# Shaping a minibinder against RecO

The target is the DNA repair protein RecO from Alphaproteobacteria.

Target sequence: MKWDDTGLILSSRRHGDNSLILSVLTMKHGKHSGFVRHKVTKKNSFIYEIGNVLDLTWTGRLEDQLGYYRCELIKSYSYNFFDNPLNLLALNSFCEMQNNFLPERESYKNLYRESLHFLKIVNYNNFDWLCDYIRWELKFLAELGYGIDLTSCAVTGQKEDLSFVSPKTGRAISASAAGVWKKRLLALPRFLVNSNISNIDKNSIIDGINLTSFFLKKHLSMLGLKLPGSRDRFINEIHKINLD

Starting minibinder: MGRRERRREVAKFRREFAQLLVEADISPEKGWPEIVEKLRRLVARTPSEVVAELYEEQVANLRRIGEEQGPALERLLPSVEEALFFKYRIYGGR

Computed backbone of the complex, before any changes:
């Protein structure tokens, strides 16, 4: 079996003295692992960093085999992440979430495109990309079949004034309908309802993270799984940022 | 009733009805019978012309939450729909 694809490295781990096993989110073949076919040296190890996009040839005797990768670097996004602790924690969370929870060998083309988009927009100039991290987590939930519906109020059907989410159903609820029940609902920050709003304050980011955390924990716990520690460290660092 | 008073009563009924539906959305199944009774009482104390104006809207809302929550709630909601229809029919001319 042999195929060519492009892919995003989710995990790179040592195998013996001079080899690596890569877990890669490929565009057409889903999440796939393989040994690096060539010798890994200090001069070429930069190719195999998480967050890099590779041109890949996978070879194996059977489709479900671990197999071997021949790799060429297409794009490195590491320069967006490695010089800032928050950005590096985001990268680790982003990669580990996909590595731990995506089914193997199932294509997720929309999630792949959204993942590359996220990597492109992370920067050192501002914190606006935190909104896009949260949007990515919602898309991640949706691709796994656990999407929340933010398009209209679960009770009234209205599309305006969507300010809360039902923790039971994952449906938006308008502020007028919520009334006295708002304290038993999850807060819905404006940037998740309208992508044109650049309203970056810490409370909105925290509300968004609380929202995605709730549904991630709910659905993973039903599978006996837990969120990775890398995500916990990322969230802890978010709480330390200053958005003055 | 006057036009201004009717607008206030419509807004009040719409708001109170929606808030009871949110209570049902977040409540466990065992709490649903009490919430359904609250909905019936709200309909009963609301003027028929107000209920009639909002009849189709509230029936749609009942069906929306029933479809989302499943058969146990769907079985209880017809009693509220019947209360709405009774006032709609009285005001609507018979």

Every structure and binding outcome here is predicted by computation, and none has been measured.

## Helices 3 and 1

The first variant makes two substitutions on the binder's helix 3, N61→Y and E68→Q, which leave its predicted hold on the target about as it was. Y61 rests against target V155 and T156, which the asparagine only grazes. Q68 gives up a salt bridge to target R171 and contact with T169, but lies against R171 and hydrogen-bonds to the backbone of A154. Binder V22 also loses touch with target V155. Gains and losses may cancel, and the starting sequence remains the working design, the one each variant builds on.

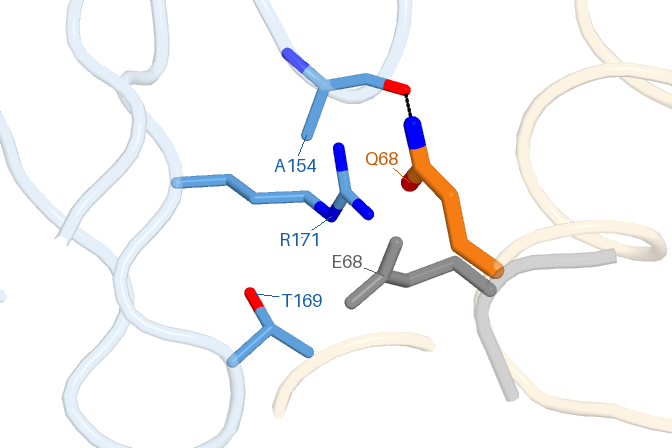
E68→Q beside target A154, T169 and R171, with the old side chain in gray, the new one in orange and target residues in blue. Each close-up shows one of several predicted models, with close polar atoms joined by dashes; the description keeps to bonds found in a majority of the models.

Combining Q19→W and L21→Q on helix 1 with R64→T and E68→Y on helix 3 is predicted to make the binder far less potent. No reliable bound arrangement emerges. In the working design, L21 leans on target V155, while R64 hydrogen-bonds to that residue's backbone. A polar glutamine and a short threonine could undo both contacts, though any of the four changes may contribute.

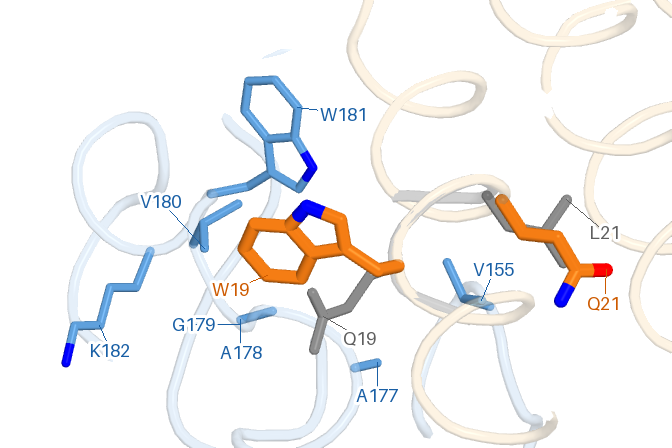
Q19→W and L21→Q, overlaid on the working design's pose near target V155, G179 and W181.

With Q19→V, E23→L and A24→T on helix 1, plus S27→H in the following loop, the modelled hold loosens sharply. The binder can no longer be placed with confidence. The original Q19 and E23 meet target W181, A24 skims K168, and S27 makes a backbone hydrogen bond to that lysine. Valine and threonine branch close to the backbone and might unsettle the helix that presents these contacts.

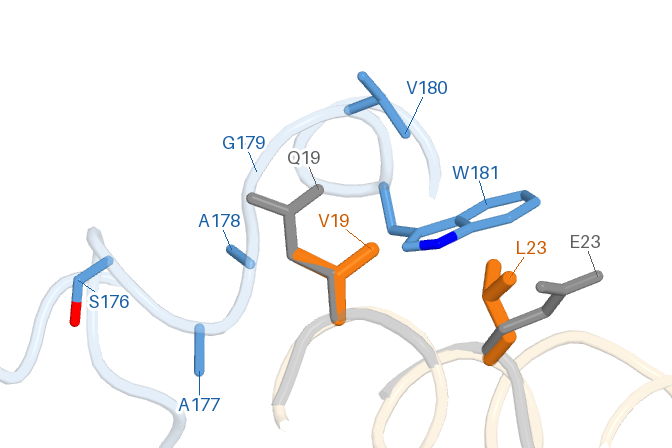
Q19→V and E23→L, overlaid on the working design's pose near target G179, V180 and W181.

With Q19→W and L21→E in place on helix 1, predicted binding is far weaker than for the working design. These positions leave target G179, W181 and V155 as the binder moves to another surface. There W19 lies against target R113, E114 and H117, and E21 forms a salt bridge with K120. A charge probably fits poorly beside nonpolar V155, although the bulky tryptophan could also be responsible.

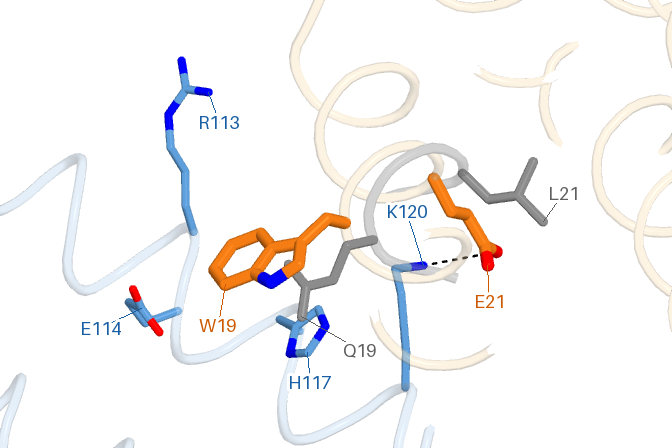
Q19→W and L21→E near target R113, E114, H117 and K120, with the earlier binder overlaid on the variant's pose.

## The scaffold and the patch around target V155

Next come R40→I and A44→R on helix 2, E56→P on helix 3 and F85→L on helix 4. The predicted outcome is essentially no change in affinity. None of these positions keeps a lasting contact with RecO before or after, which may explain why even a proline has little apparent effect. The substitutions are not kept.

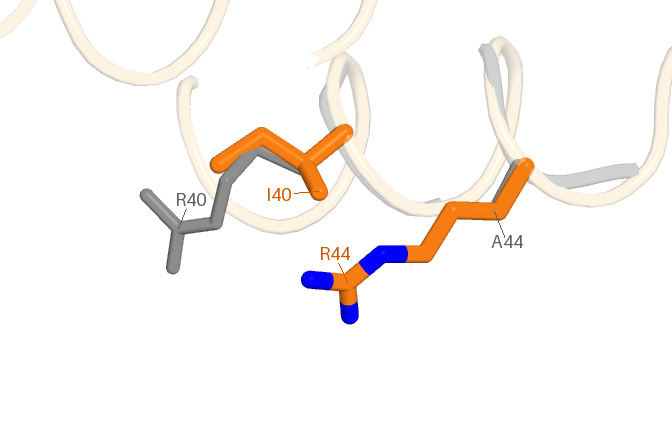
R40→I and A44→R, with no target residue near enough to draw.

Under A24→L on helix 1 and R64→E on helix 3, the interface is expected to become much weaker, with no dependable placement for the binder. A24 only brushes target K168, whereas R64 lies against A154 and G157 and bonds to the V155 backbone. Glutamate is shorter than arginine and cannot donate that hydrogen bond, a plausible cause that is not separated here from the leucine's effect.

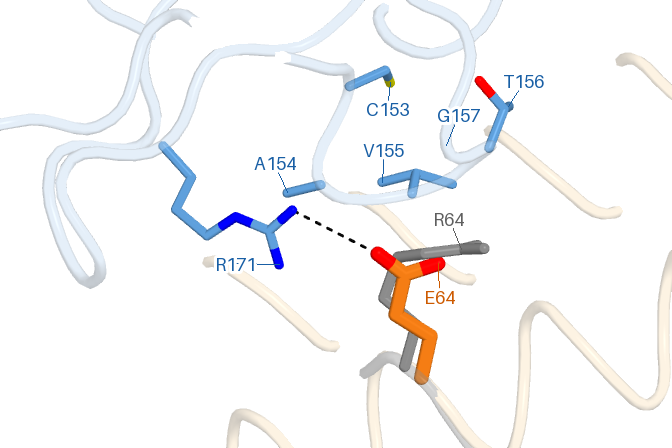
R64→E beside target A154, V155, T156 and G157.

Substituting A18→Y and V22→L on helix 1, along with N61→Q on helix 3, leaves the computed hold far looser. The new contacts are uncertain, but the old ones suggest crowding. A18 sits against target A177, and V22 nestles among V155, I173, A177, A178 and W181. Such a close nonpolar fit may have no room for larger side chains.

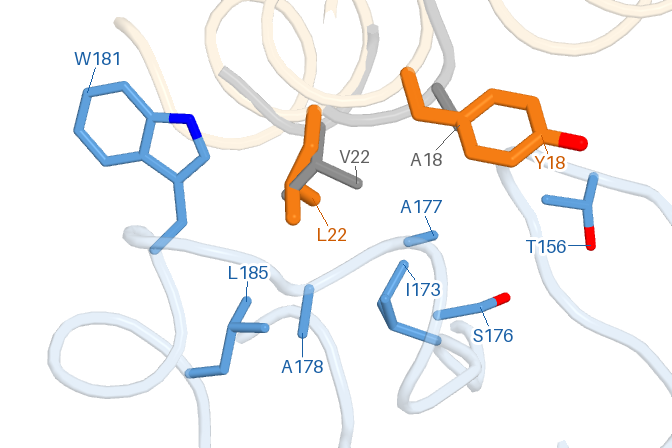
V22→L and A18→Y among target I173, A177, A178 and W181.

## Around target S166, K168 and T169

D25→H on helix 1 and Q69→E on helix 3 are predicted to render the binder less potent than the working design. H25 keeps the aspartate's hydrogen bonds to target S166 and K168, adds one to T169 and touches V155. E69 turns a hydrogen bond with K168 into a salt bridge. These apparent gains do not explain the loss, though binder V22 parting from target I173 hints at a disturbed fit.

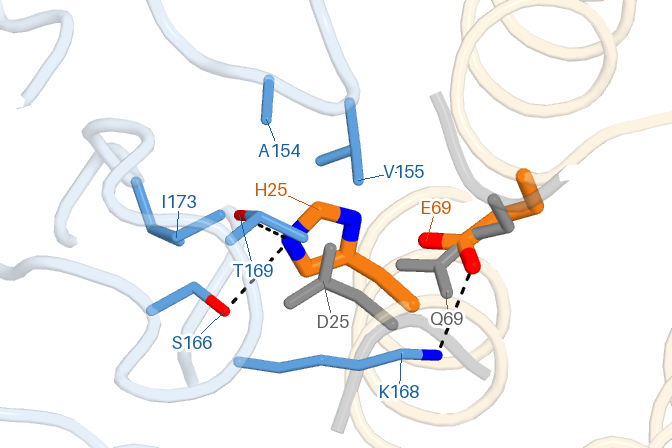
D25→H and Q69→E near target V155, S166, K168 and T169.

With D25→E on helix 1 and A44→R on helix 2, the modelled hold tightens. The longer acid loses the backbone hydrogen bond to target K168, but rests against both S166 and T169 and hydrogen-bonds to each. Binder E68 also settles against target R171. R44 makes no lasting contact, so glutamate's extra reach is a plausible explanation, though it is not tested alone. Both substitutions enter the working design.

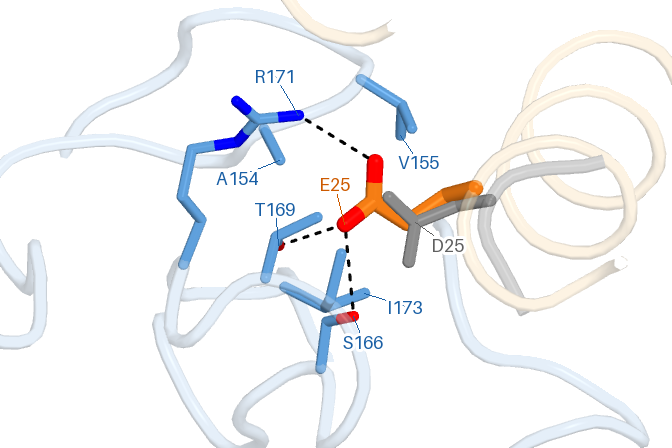
D25→E beside target S166, T169 and R171.

With A18→L and E23→S on helix 1 and Q69→E on helix 3, predicted binding is far weaker than for the updated working design. No trustworthy complex appears. Leucine may crowd target A177 where alanine fits, and serine may be too short to reach W181 as glutamate does. Q69→E, facing target K168, has now appeared in two weaker variants, both times with other changes.

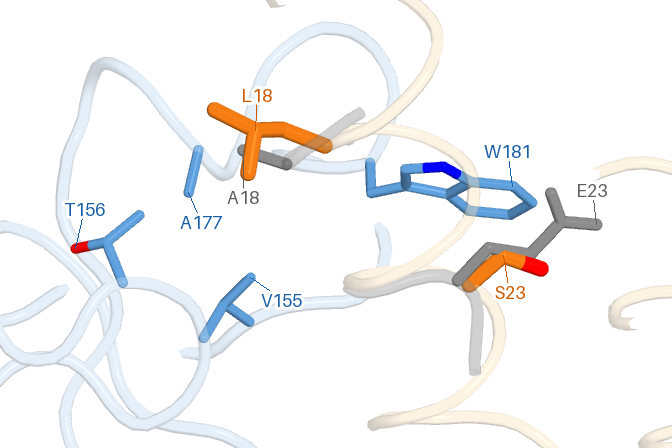
A18→L and E23→S near target A177 and W181.

The next variant combines E25→D on helix 1, K30→E on helix 2 and E68→I on helix 3. The prediction is a gain in affinity. D25 lets go of target T169, keeps its bond to S166 and recovers the backbone bond to K168. I68 trades the salt bridge with target R171 for packing against A154, T169 and R171, suggesting that the carbon-rich parts of these residues suit a compact hydrophobic partner. Position 30 has no steady partner on RecO either way. All three are carried forward, with their individual shares unresolved.

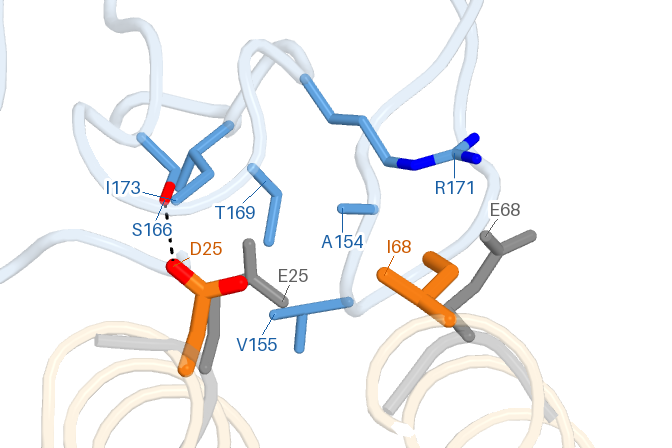
E25→D and E68→I near target A154, S166, T169 and R171.

## The outer positions and the contact helices

Under A11→E on helix 1 and I90→R on helix 4, the interface is expected to become neither stronger nor weaker. Both replace a nonpolar side chain with a charged one, but neither position engages RecO consistently in either form. The working design stays as it is.

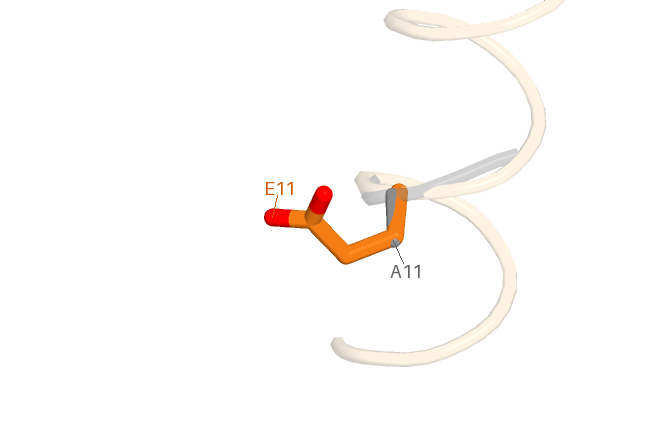
A11→E, with no target residue near enough to draw.

Introducing E23→F and D25→Y on helix 1 with N61→H on helix 3 leaves the predicted hold much looser, and the binder's position becomes uncertain. Rings now replace side chains that lie against target W181, bond to S166 and graze V155 and T156. Tyrosine may be too bulky for a polar site that accommodates either acid, which would also fit the weaker histidine variant at position 25.

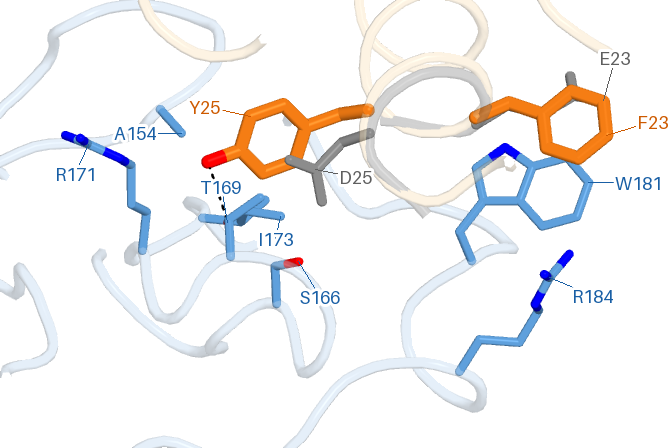
D25→Y and E23→F near target S166, T169, W181 and R184.

Together, Q19→N and A24→Q on helix 1 and N61→S and R64→I on helix 3 are predicted to make the binder far less potent. There is no credible docking to inspect. In the working design, Q19 meets target G179 and W181, and R64 hydrogen-bonds to the backbone of both V155 and T156. An isoleucine side chain cannot make those bonds, which may account for part of the loss.

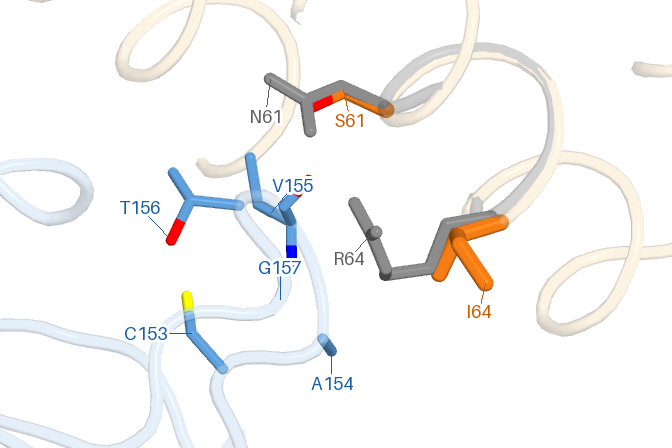
R64→I and N61→S, overlaid on the working design's pose near target A154, V155, T156 and G157.

With G31→E and R45→E on helix 2, Q69→L on helix 3 and I90→R on helix 4, the computed hold tightens. L69 gives up the glutamine's hydrogen bond to target K168 and only skims K168 and T169, while the other three make no lasting contact. Elsewhere, binder I26 gains a backbone hydrogen bond to target R184, and binder V22 loses contact with target V155. These shifts do not clearly explain the gain. All four substitutions are kept.

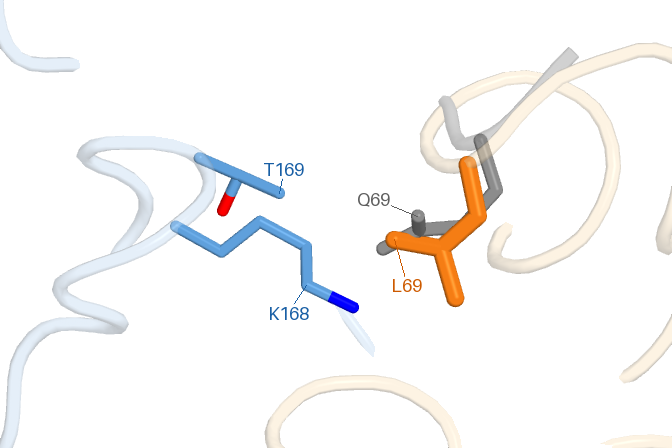
Q69→L beside target K168 and T169.

## The whole interface

That variant is the best design overall, with a confidently modelled interface and far better predicted binding than the start. It carries K30→E, G31→E, A44→R, R45→E, E68→I, Q69→L and I90→R, with position 25 back at aspartate.

Final sequence: MGRRERRREVAKFRREFAQLLVEADISPEEEWPEIVEKLRRLVRETPSEVVAELYEEQVANLRRIGEILGPALERLLPSVEEALFFKYRRYGGR

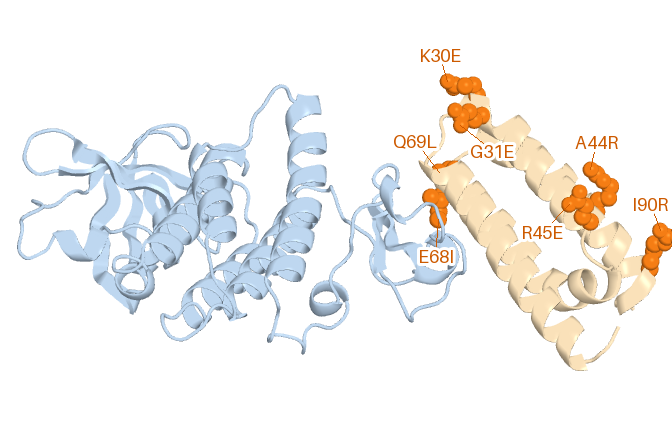
The final complex, with RecO in pale blue, the binder in pale orange and side chains that differ from the start as orange spheres.

Because every variant changes several residues, the preferences at single positions are inferences. On binder helix 1, the predictions favor a close nonpolar fit: a small A18 against target A177, L21 against V155, a compact V22 among I173, A177, A178 and W181, and I26 against W181 and R184. They also favor keeping binder Q19 and E23 beside target W181, an acid at 25 to bond with target S166, and the backbone bond from binder S27 to target K168.

On helix 3, they favor arginine at 64, a long hydrogen-bond donor that reaches the backbone of target V155 and T156, with binder N61 resting on V155. Position 68 appears not to need its salt bridge, and isoleucine there fits against target A154, T169 and R171. Position 69 can likewise do without its hydrogen bond.

The changes to avoid are those found in variants predicted to bind more weakly: extra bulk at binder positions 18, 22 or 24, a polar residue at 21, a ring at 25, glutamate at 69, and replacement of Q19, E23 or R64.